# Nanobody mutations against a Bosea RNA polymerase alpha C-terminal domain protein

The target is an RNA polymerase alpha subunit C-terminal domain-containing protein from Bosea.

Target sequence: MPHRLPRVARNVLLHGRYAHVGGRSLKQRGQKLSEIAAAYSLGELLEEPGIGLTRAREIEAWLNLQGLGLRPAVPIAMTASAPANLGG

Starting nanobody, numbered sequentially along the chain: QVQLVESGGGLVQAGGSLRLSCAASGSISGVEFMGWYRQAPGKQRELVAAIVRSGRTNYADSVKGRFTISRDNAKNTVYLQMNSLKPGDTAVYYCNLDLVRRGQDLEYWGQGTQVTVSS

All structures and binding changes here are computed predictions, not experimental observations.

## Trial 1: E107->S

According to the prediction, E107->S binds far better than the starting design, so it becomes the baseline. This CDR3 position makes backbone-to-backbone hydrogen bonds with target V74 and I76 both before and after, while binder Q104 loses its contact with V74. The contacts don't explain the gain, though a small, neutral side chain may sit more easily than glutamate beside this nonpolar strand.

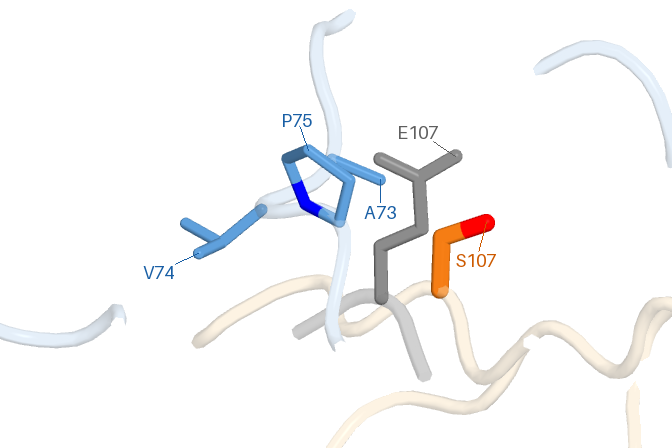
E107->S beside target A73, V74 and P75, with the old side chain gray, the new one orange and target residues blue. In every panel, a dashed line is a polar contact in that particular model; the text follows the consensus of the predictions, so the two can differ.

## Trial 2: V52->F

The computed verdict on V52->F is strongly detrimental. In CDR2, valine nestles against G43, L46 and E47 on a target helix. With phenylalanine, the model cannot place the nanobody reliably, probably because the ring needs more room than the helix leaves.

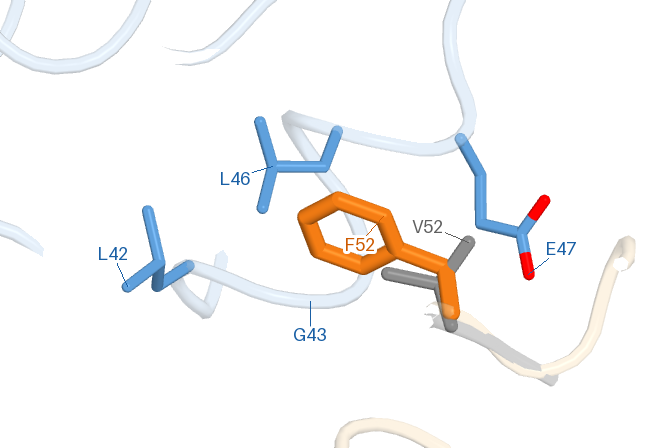
V52->F laid onto the baseline pose, with target L42, G43, L46 and E47.

## Trial 3: V52->I/R53->G/D105->F

Per the model, V52->I/R53->G/D105->F badly compromises binding. Isoleucine keeps target L46 and E47 but loses G43, and glycine preserves the backbone hydrogen bond to E47. In CDR3, F105 gives up aspartate's salt bridge with target R71 and rests against S41 and A73. Binder R56 gains a salt bridge to E47, apparently too little to compensate. The lost charge pair is a plausible culprit, but the mutations aren't separated.

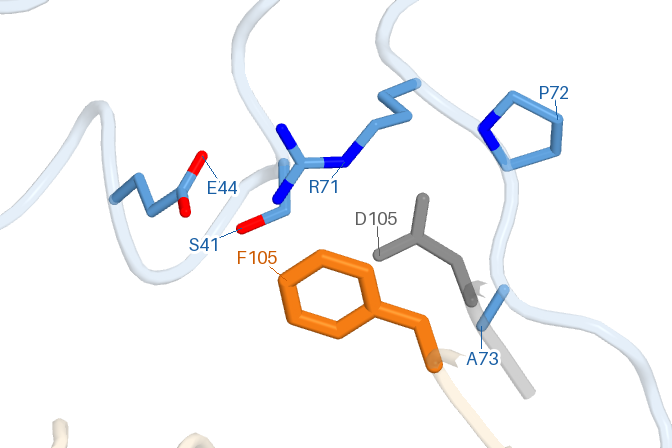
D105->F with target S41, E44, R71, P72 and A73.

## Trial 4: S54->E/Y59->A

Taken together, S54->E/Y59->A is predicted to strongly disfavor binding, and no dependable pose emerges. Both positions are in CDR2, where S54 hydrogen-bonds to target E47 through backbone and side chain, while Y59 only grazes target L53. Putting one glutamate beside another could cause repulsion, although removing the tyrosine ring might also unsettle the nanobody.

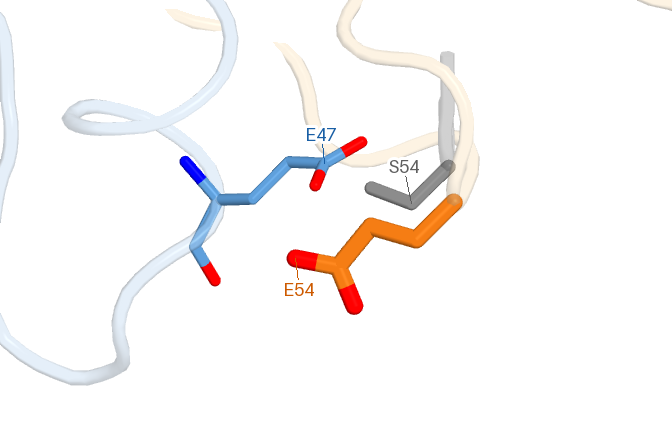
S54->E beside target E47.

## Trial 5: V52->N

V52->N is predicted to bind far worse than the baseline, with no reliable pose. Asparagine is close to valine in size, but its polar amide is a poor substitute against target G43 and L46. Together with the phenylalanine result, this suggests the site needs something both compact and nonpolar.

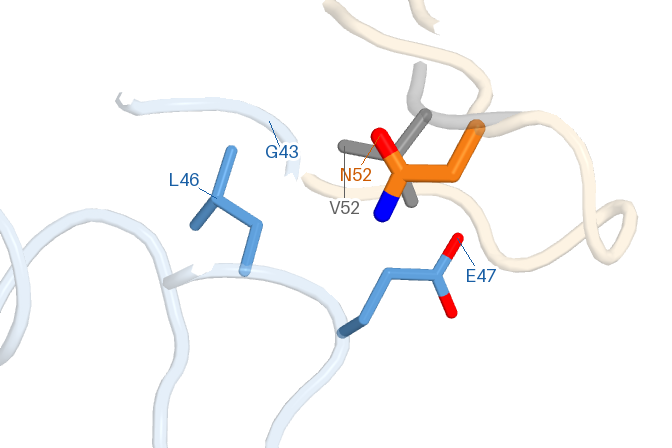
V52->N with target G43, L46 and E47.

## Trial 6: R56->W/D105->W/S107->Y

R56->W/D105->W/S107->Y comes out as strongly detrimental in the calculation, which finds no convincing pose. In the baseline, CDR2's R56 hydrogen-bonds to the backbone of target L46 and E48, D105 pairs with R71, and S107 lies along the target strand. Three large aromatics could disrupt both the polar contacts and the fit, so none can be singled out.

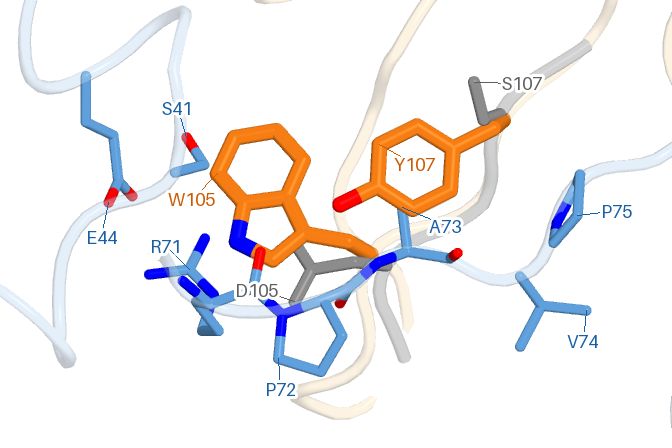
D105->W and S107->Y laid onto the baseline pose, near target R71, A73, V74 and P75.

## Trial 7: Y59->F/D105->F

In the model, Y59->F/D105->F weakens binding. Position 59 still only brushes target L53. F105 keeps the backbone bond to target V74 and lies against S41, R71 and A73, but cannot form the salt bridge. That suggests packing is a poor trade for charge pairing here, though the missing tyrosine hydroxyl may contribute.

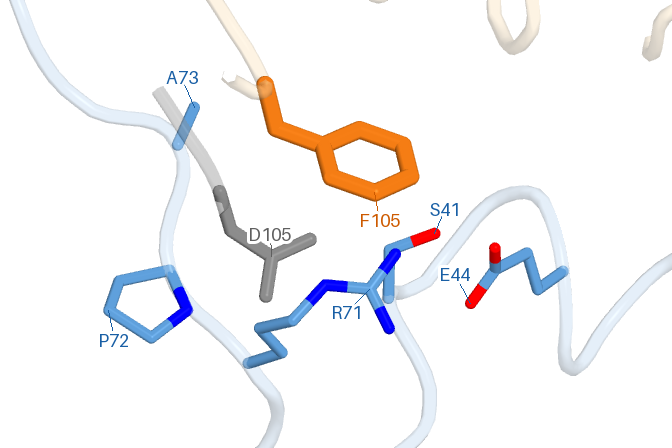
D105->F among target S41, E44, R71, P72 and A73.

## Trial 8: S54->Q/S107->H/Y108->F

As a set, S54->Q/S107->H/Y108->F is expected to disfavor binding heavily. The mutations enlarge the serines at target E47 and along V74 and I76, and remove the hydroxyl from CDR3's Y108, which rests on I76. Crowding at either serine site is plausible, but the pose is too uncertain to tell.

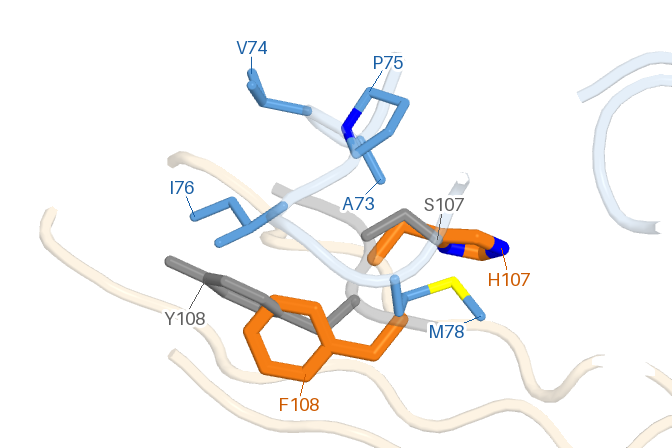
S107->H and Y108->F with target A73, V74, P75, I76 and M78.

## Trial 9: N58->M

According to the prediction, N58->M binds far worse, and the model settles on no clear pose. In the baseline, this CDR2 asparagine sits against target G52 and hydrogen-bonds to the backbone of target L53. Methionine is longer and lacks the amide, so it probably suits this exposed backbone poorly.

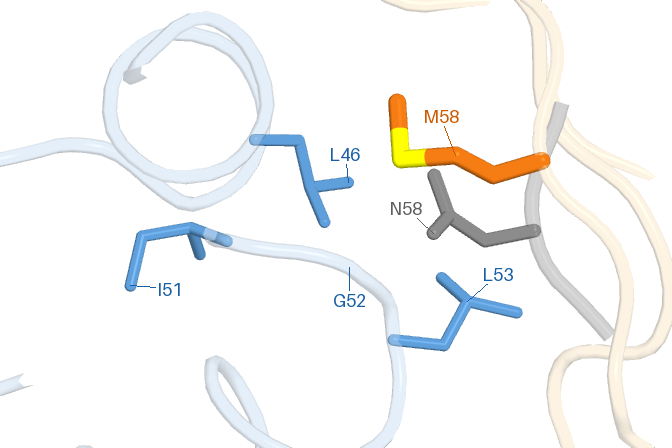
N58->M with target L46, I51, G52 and L53.

## Trial 10: S54->A/Y59->F

The predicted effect of S54->A/Y59->F is detrimental. Alanine retains the backbone hydrogen bond to target E47 but loses the one from serine's hydroxyl, while F59 stays at the fringe of target L53. The lost bond is the obvious explanation, but Y59->F is shared with trial 7 and could carry a cost in both.

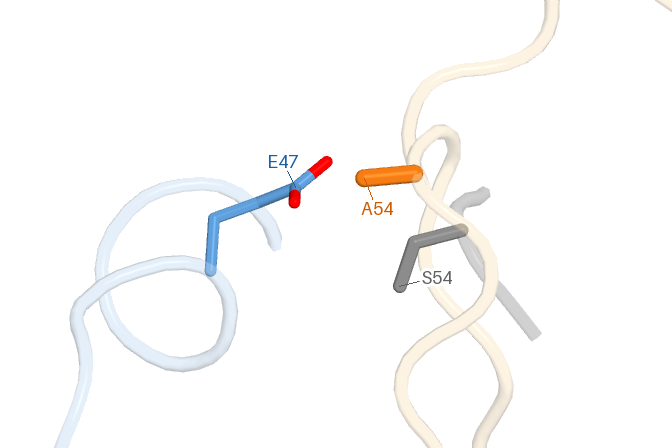
S54->A beside target E47.

## Trial 11: L106->Y/S107->P

Per the model, L106->Y/S107->P compromises binding. CDR3 position 106 moves its contact from target I76 to V74. P107 touches A73 but loses the backbone bonds to V74 and I76, the pose shifts, and binder Y108 comes off I76. Proline has no backbone NH to donate, making it the likelier cause.

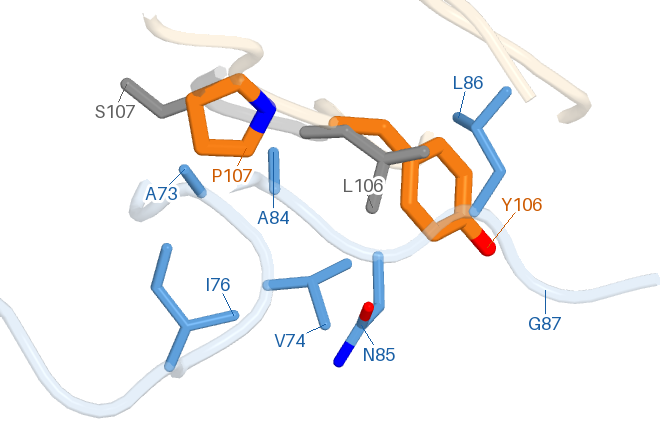
L106->Y and S107->P with target A73, V74, I76 and A84 through G87.

## Trial 12: F33->Y

On its own, F33->Y is predicted to disfavor binding. In CDR1, phenylalanine covers target L42, G43 and L46. Tyrosine loses L46, and binder V52 loses G43, despite new contacts from binder E32 to target R71 (a salt bridge) and binder R56 to target E47. The added hydroxyl seems to fit this nonpolar patch poorly.

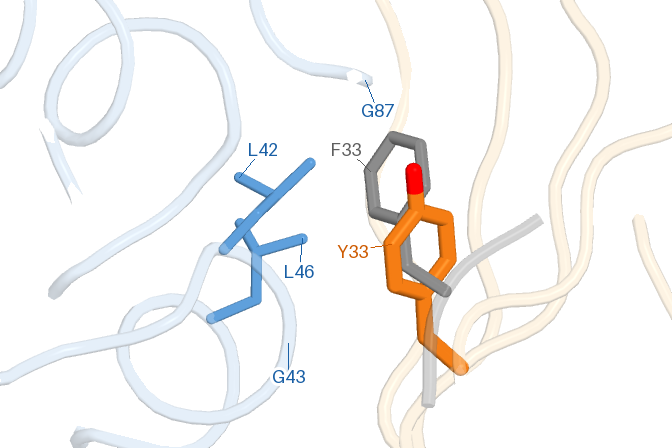
F33->Y with target L42, G43, L46 and G87.

## Trial 13: N58->Y/V100->Y

N58->Y/V100->Y is modelled as binding far worse, with no trustworthy pose. Tyrosine replaces the amide that bonds to target L53's backbone, while CDR3's V100 has no consistent target contact to lose. Since N58->M alone has a similar effect, position 58 is the stronger suspect.

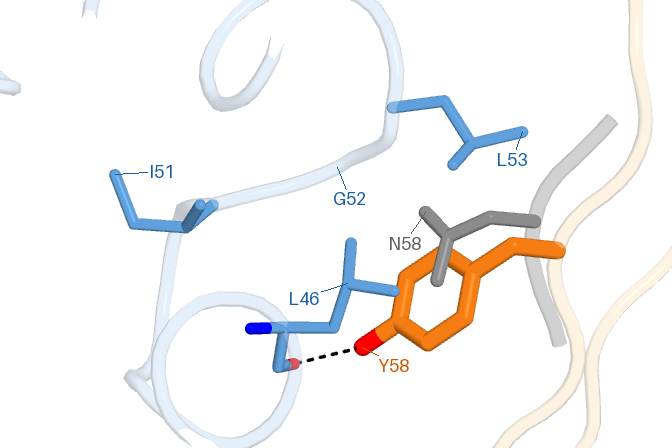
N58->Y with target L46, I51, G52 and L53.

## Trial 14: F33->Y/S107->D

The computed verdict on F33->Y/S107->D is strongly detrimental, and the pose is unresolved. The drop exceeds that for F33->Y alone, implying an added cost from aspartate. Like the original glutamate, it puts a negative charge beside target V74 and P75, so small size alone is probably not enough at 107.

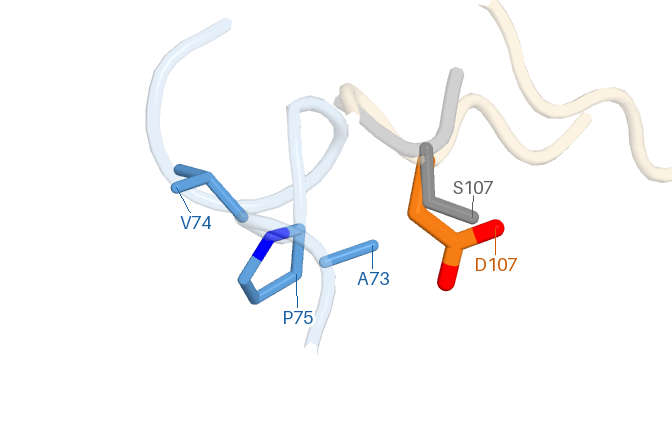
S107->D beside target A73, V74 and P75.

## Trial 15: R56->S/Y59->R/D105->Q

In the calculation, R56->S/Y59->R/D105->Q severely compromises binding. S56 loses the hydrogen bonds to the backbone of target L46 and E48, and R59 remains peripheral. Q105 still reaches target R71, but with a hydrogen bond in place of the salt bridge. Weakening two polar anchors at once could account for the drop.

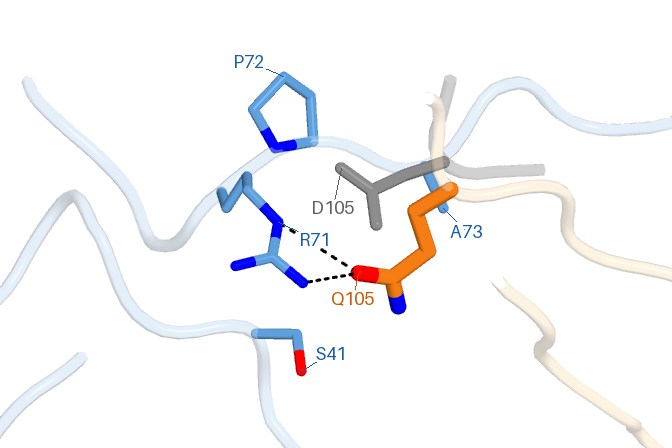
D105->Q with target S41, R71, P72 and A73.

## Trial 16: R53->Y

Taken alone, R53->Y is predicted to disfavor binding. This CDR2 position keeps its backbone bond to target E47, while binder N58 loses contact with target G52. The contacts give no clear explanation, though arginine's charge may help near the acidic E47 and E48.

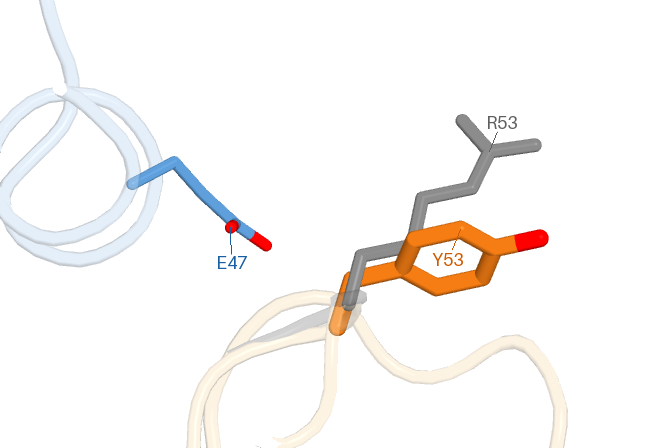
R53->Y beside target E47.

## Trial 17: E32->L/R56->K/L106->Y

According to the prediction, E32->L/R56->K/L106->Y binds better, and it becomes the baseline. K56 keeps the hydrogen bonds to the backbone of target L46 and E48, adds one to I51 and rests against L46. CDR1's L32 makes only glancing contacts, but removes a negative charge near target E44. Y106 trades target I76 for V74, and binder N58 loses target G52.

Lysine's fit and the removed charge are both plausible contributors, but neither is isolated. The presence of Y106 here also strengthens the case against proline in trial 11.

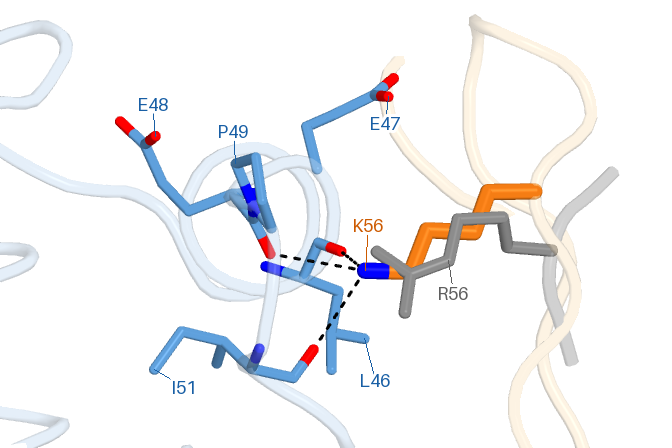
R56->K with target L46, E47, E48, P49 and I51.

## Trial 18: V100->R

V100->R is computed to be inconsequential, so the baseline keeps valine. Valine now just skims target R71, whereas arginine lies against it and brings two positive charges close. The extra contact and the repulsion may roughly cancel.

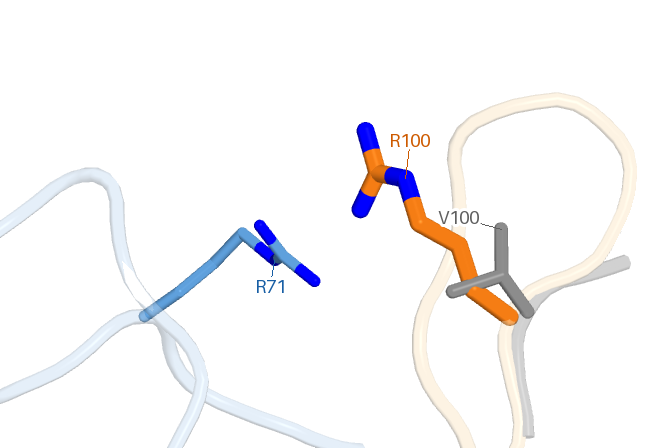
V100->R beside target R71.

## Trial 19: F33->M/D98->L

Per the model, F33->M/D98->L boosts binding, and both mutations are kept. M33 holds target L42 and G43 but gives up L46. In CDR3, D98 has no consistent target contact, while L98 lightly touches S41, L42, G43 and A73. Flexible methionine and an uncharged neighbor may suit this patch better, though their contributions can't be separated.

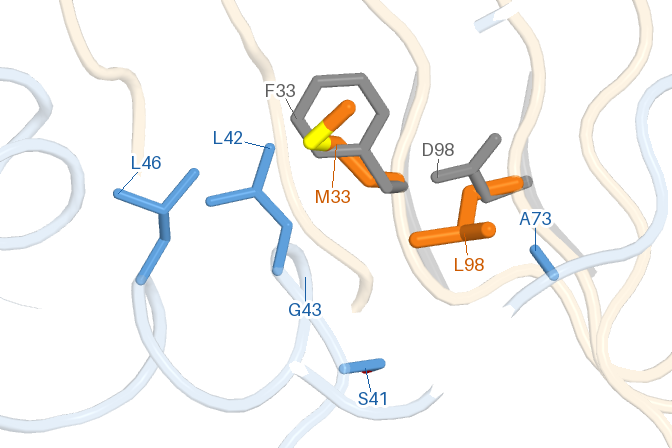
F33->M and D98->L with target S41, L42, G43, L46 and A73.

## What this target wants from a binder

The best design carries E32->L/F33->M/R56->K/D98->L/L106->Y/E107->S. It has a confidently modelled interface and is predicted to bind far better than the start.

Final sequence: QVQLVESGGGLVQAGGSLRLSCAASGSISGVLMMGWYRQAPGKQRELVAAIVRSGKTNYADSVKGRFTISRDNAKNTVYLQMNSLKPGDTAVYYCNLLLVRRGQDYSYWGQGTQVTVSS

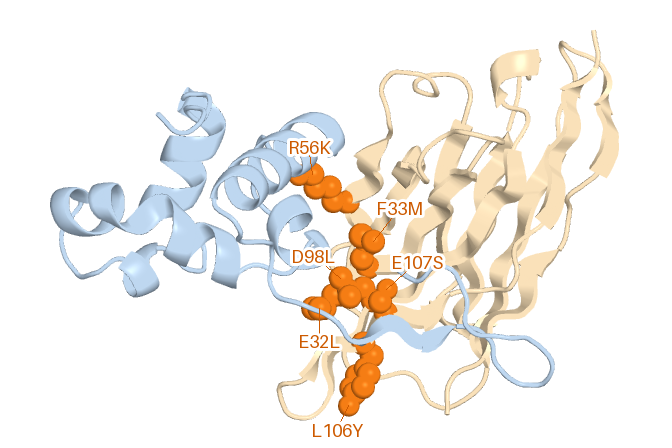
The final complex, with the target pale blue, the binder pale orange and mutated side chains as orange spheres.

Against the target helix at L42 to E47, the predictions favor nonpolar binder residues: compact valine at 52, and methionine at 33 in combination with L98. Around target E47 and the following backbone, they favor arginine at 53, serine at 54 and a long, positive hydrogen-bond donor at 56, with lysine in the best design. Asparagine is preferred at 58, where it finally rests against target L46 and L53.

Along target V74 to M78, the modelled interface relies on backbone pairing from binder D105, S107 and framework W109, flanked by Y106 on V74 and Y108 on I76. The predictions favor aspartate at 105 to pair with target R71, and small, neutral serine at 107, the only mutation to give a large gain alone.

They argue against aromatic or polar replacements at 52, tyrosine at 33 or 53, longer side chains at 58, and acids at 107. With less certainty, because these appear only in combinations, they also disfavor bulk or proline at 107, replacing S54 or Y59, and giving up the D105 salt bridge.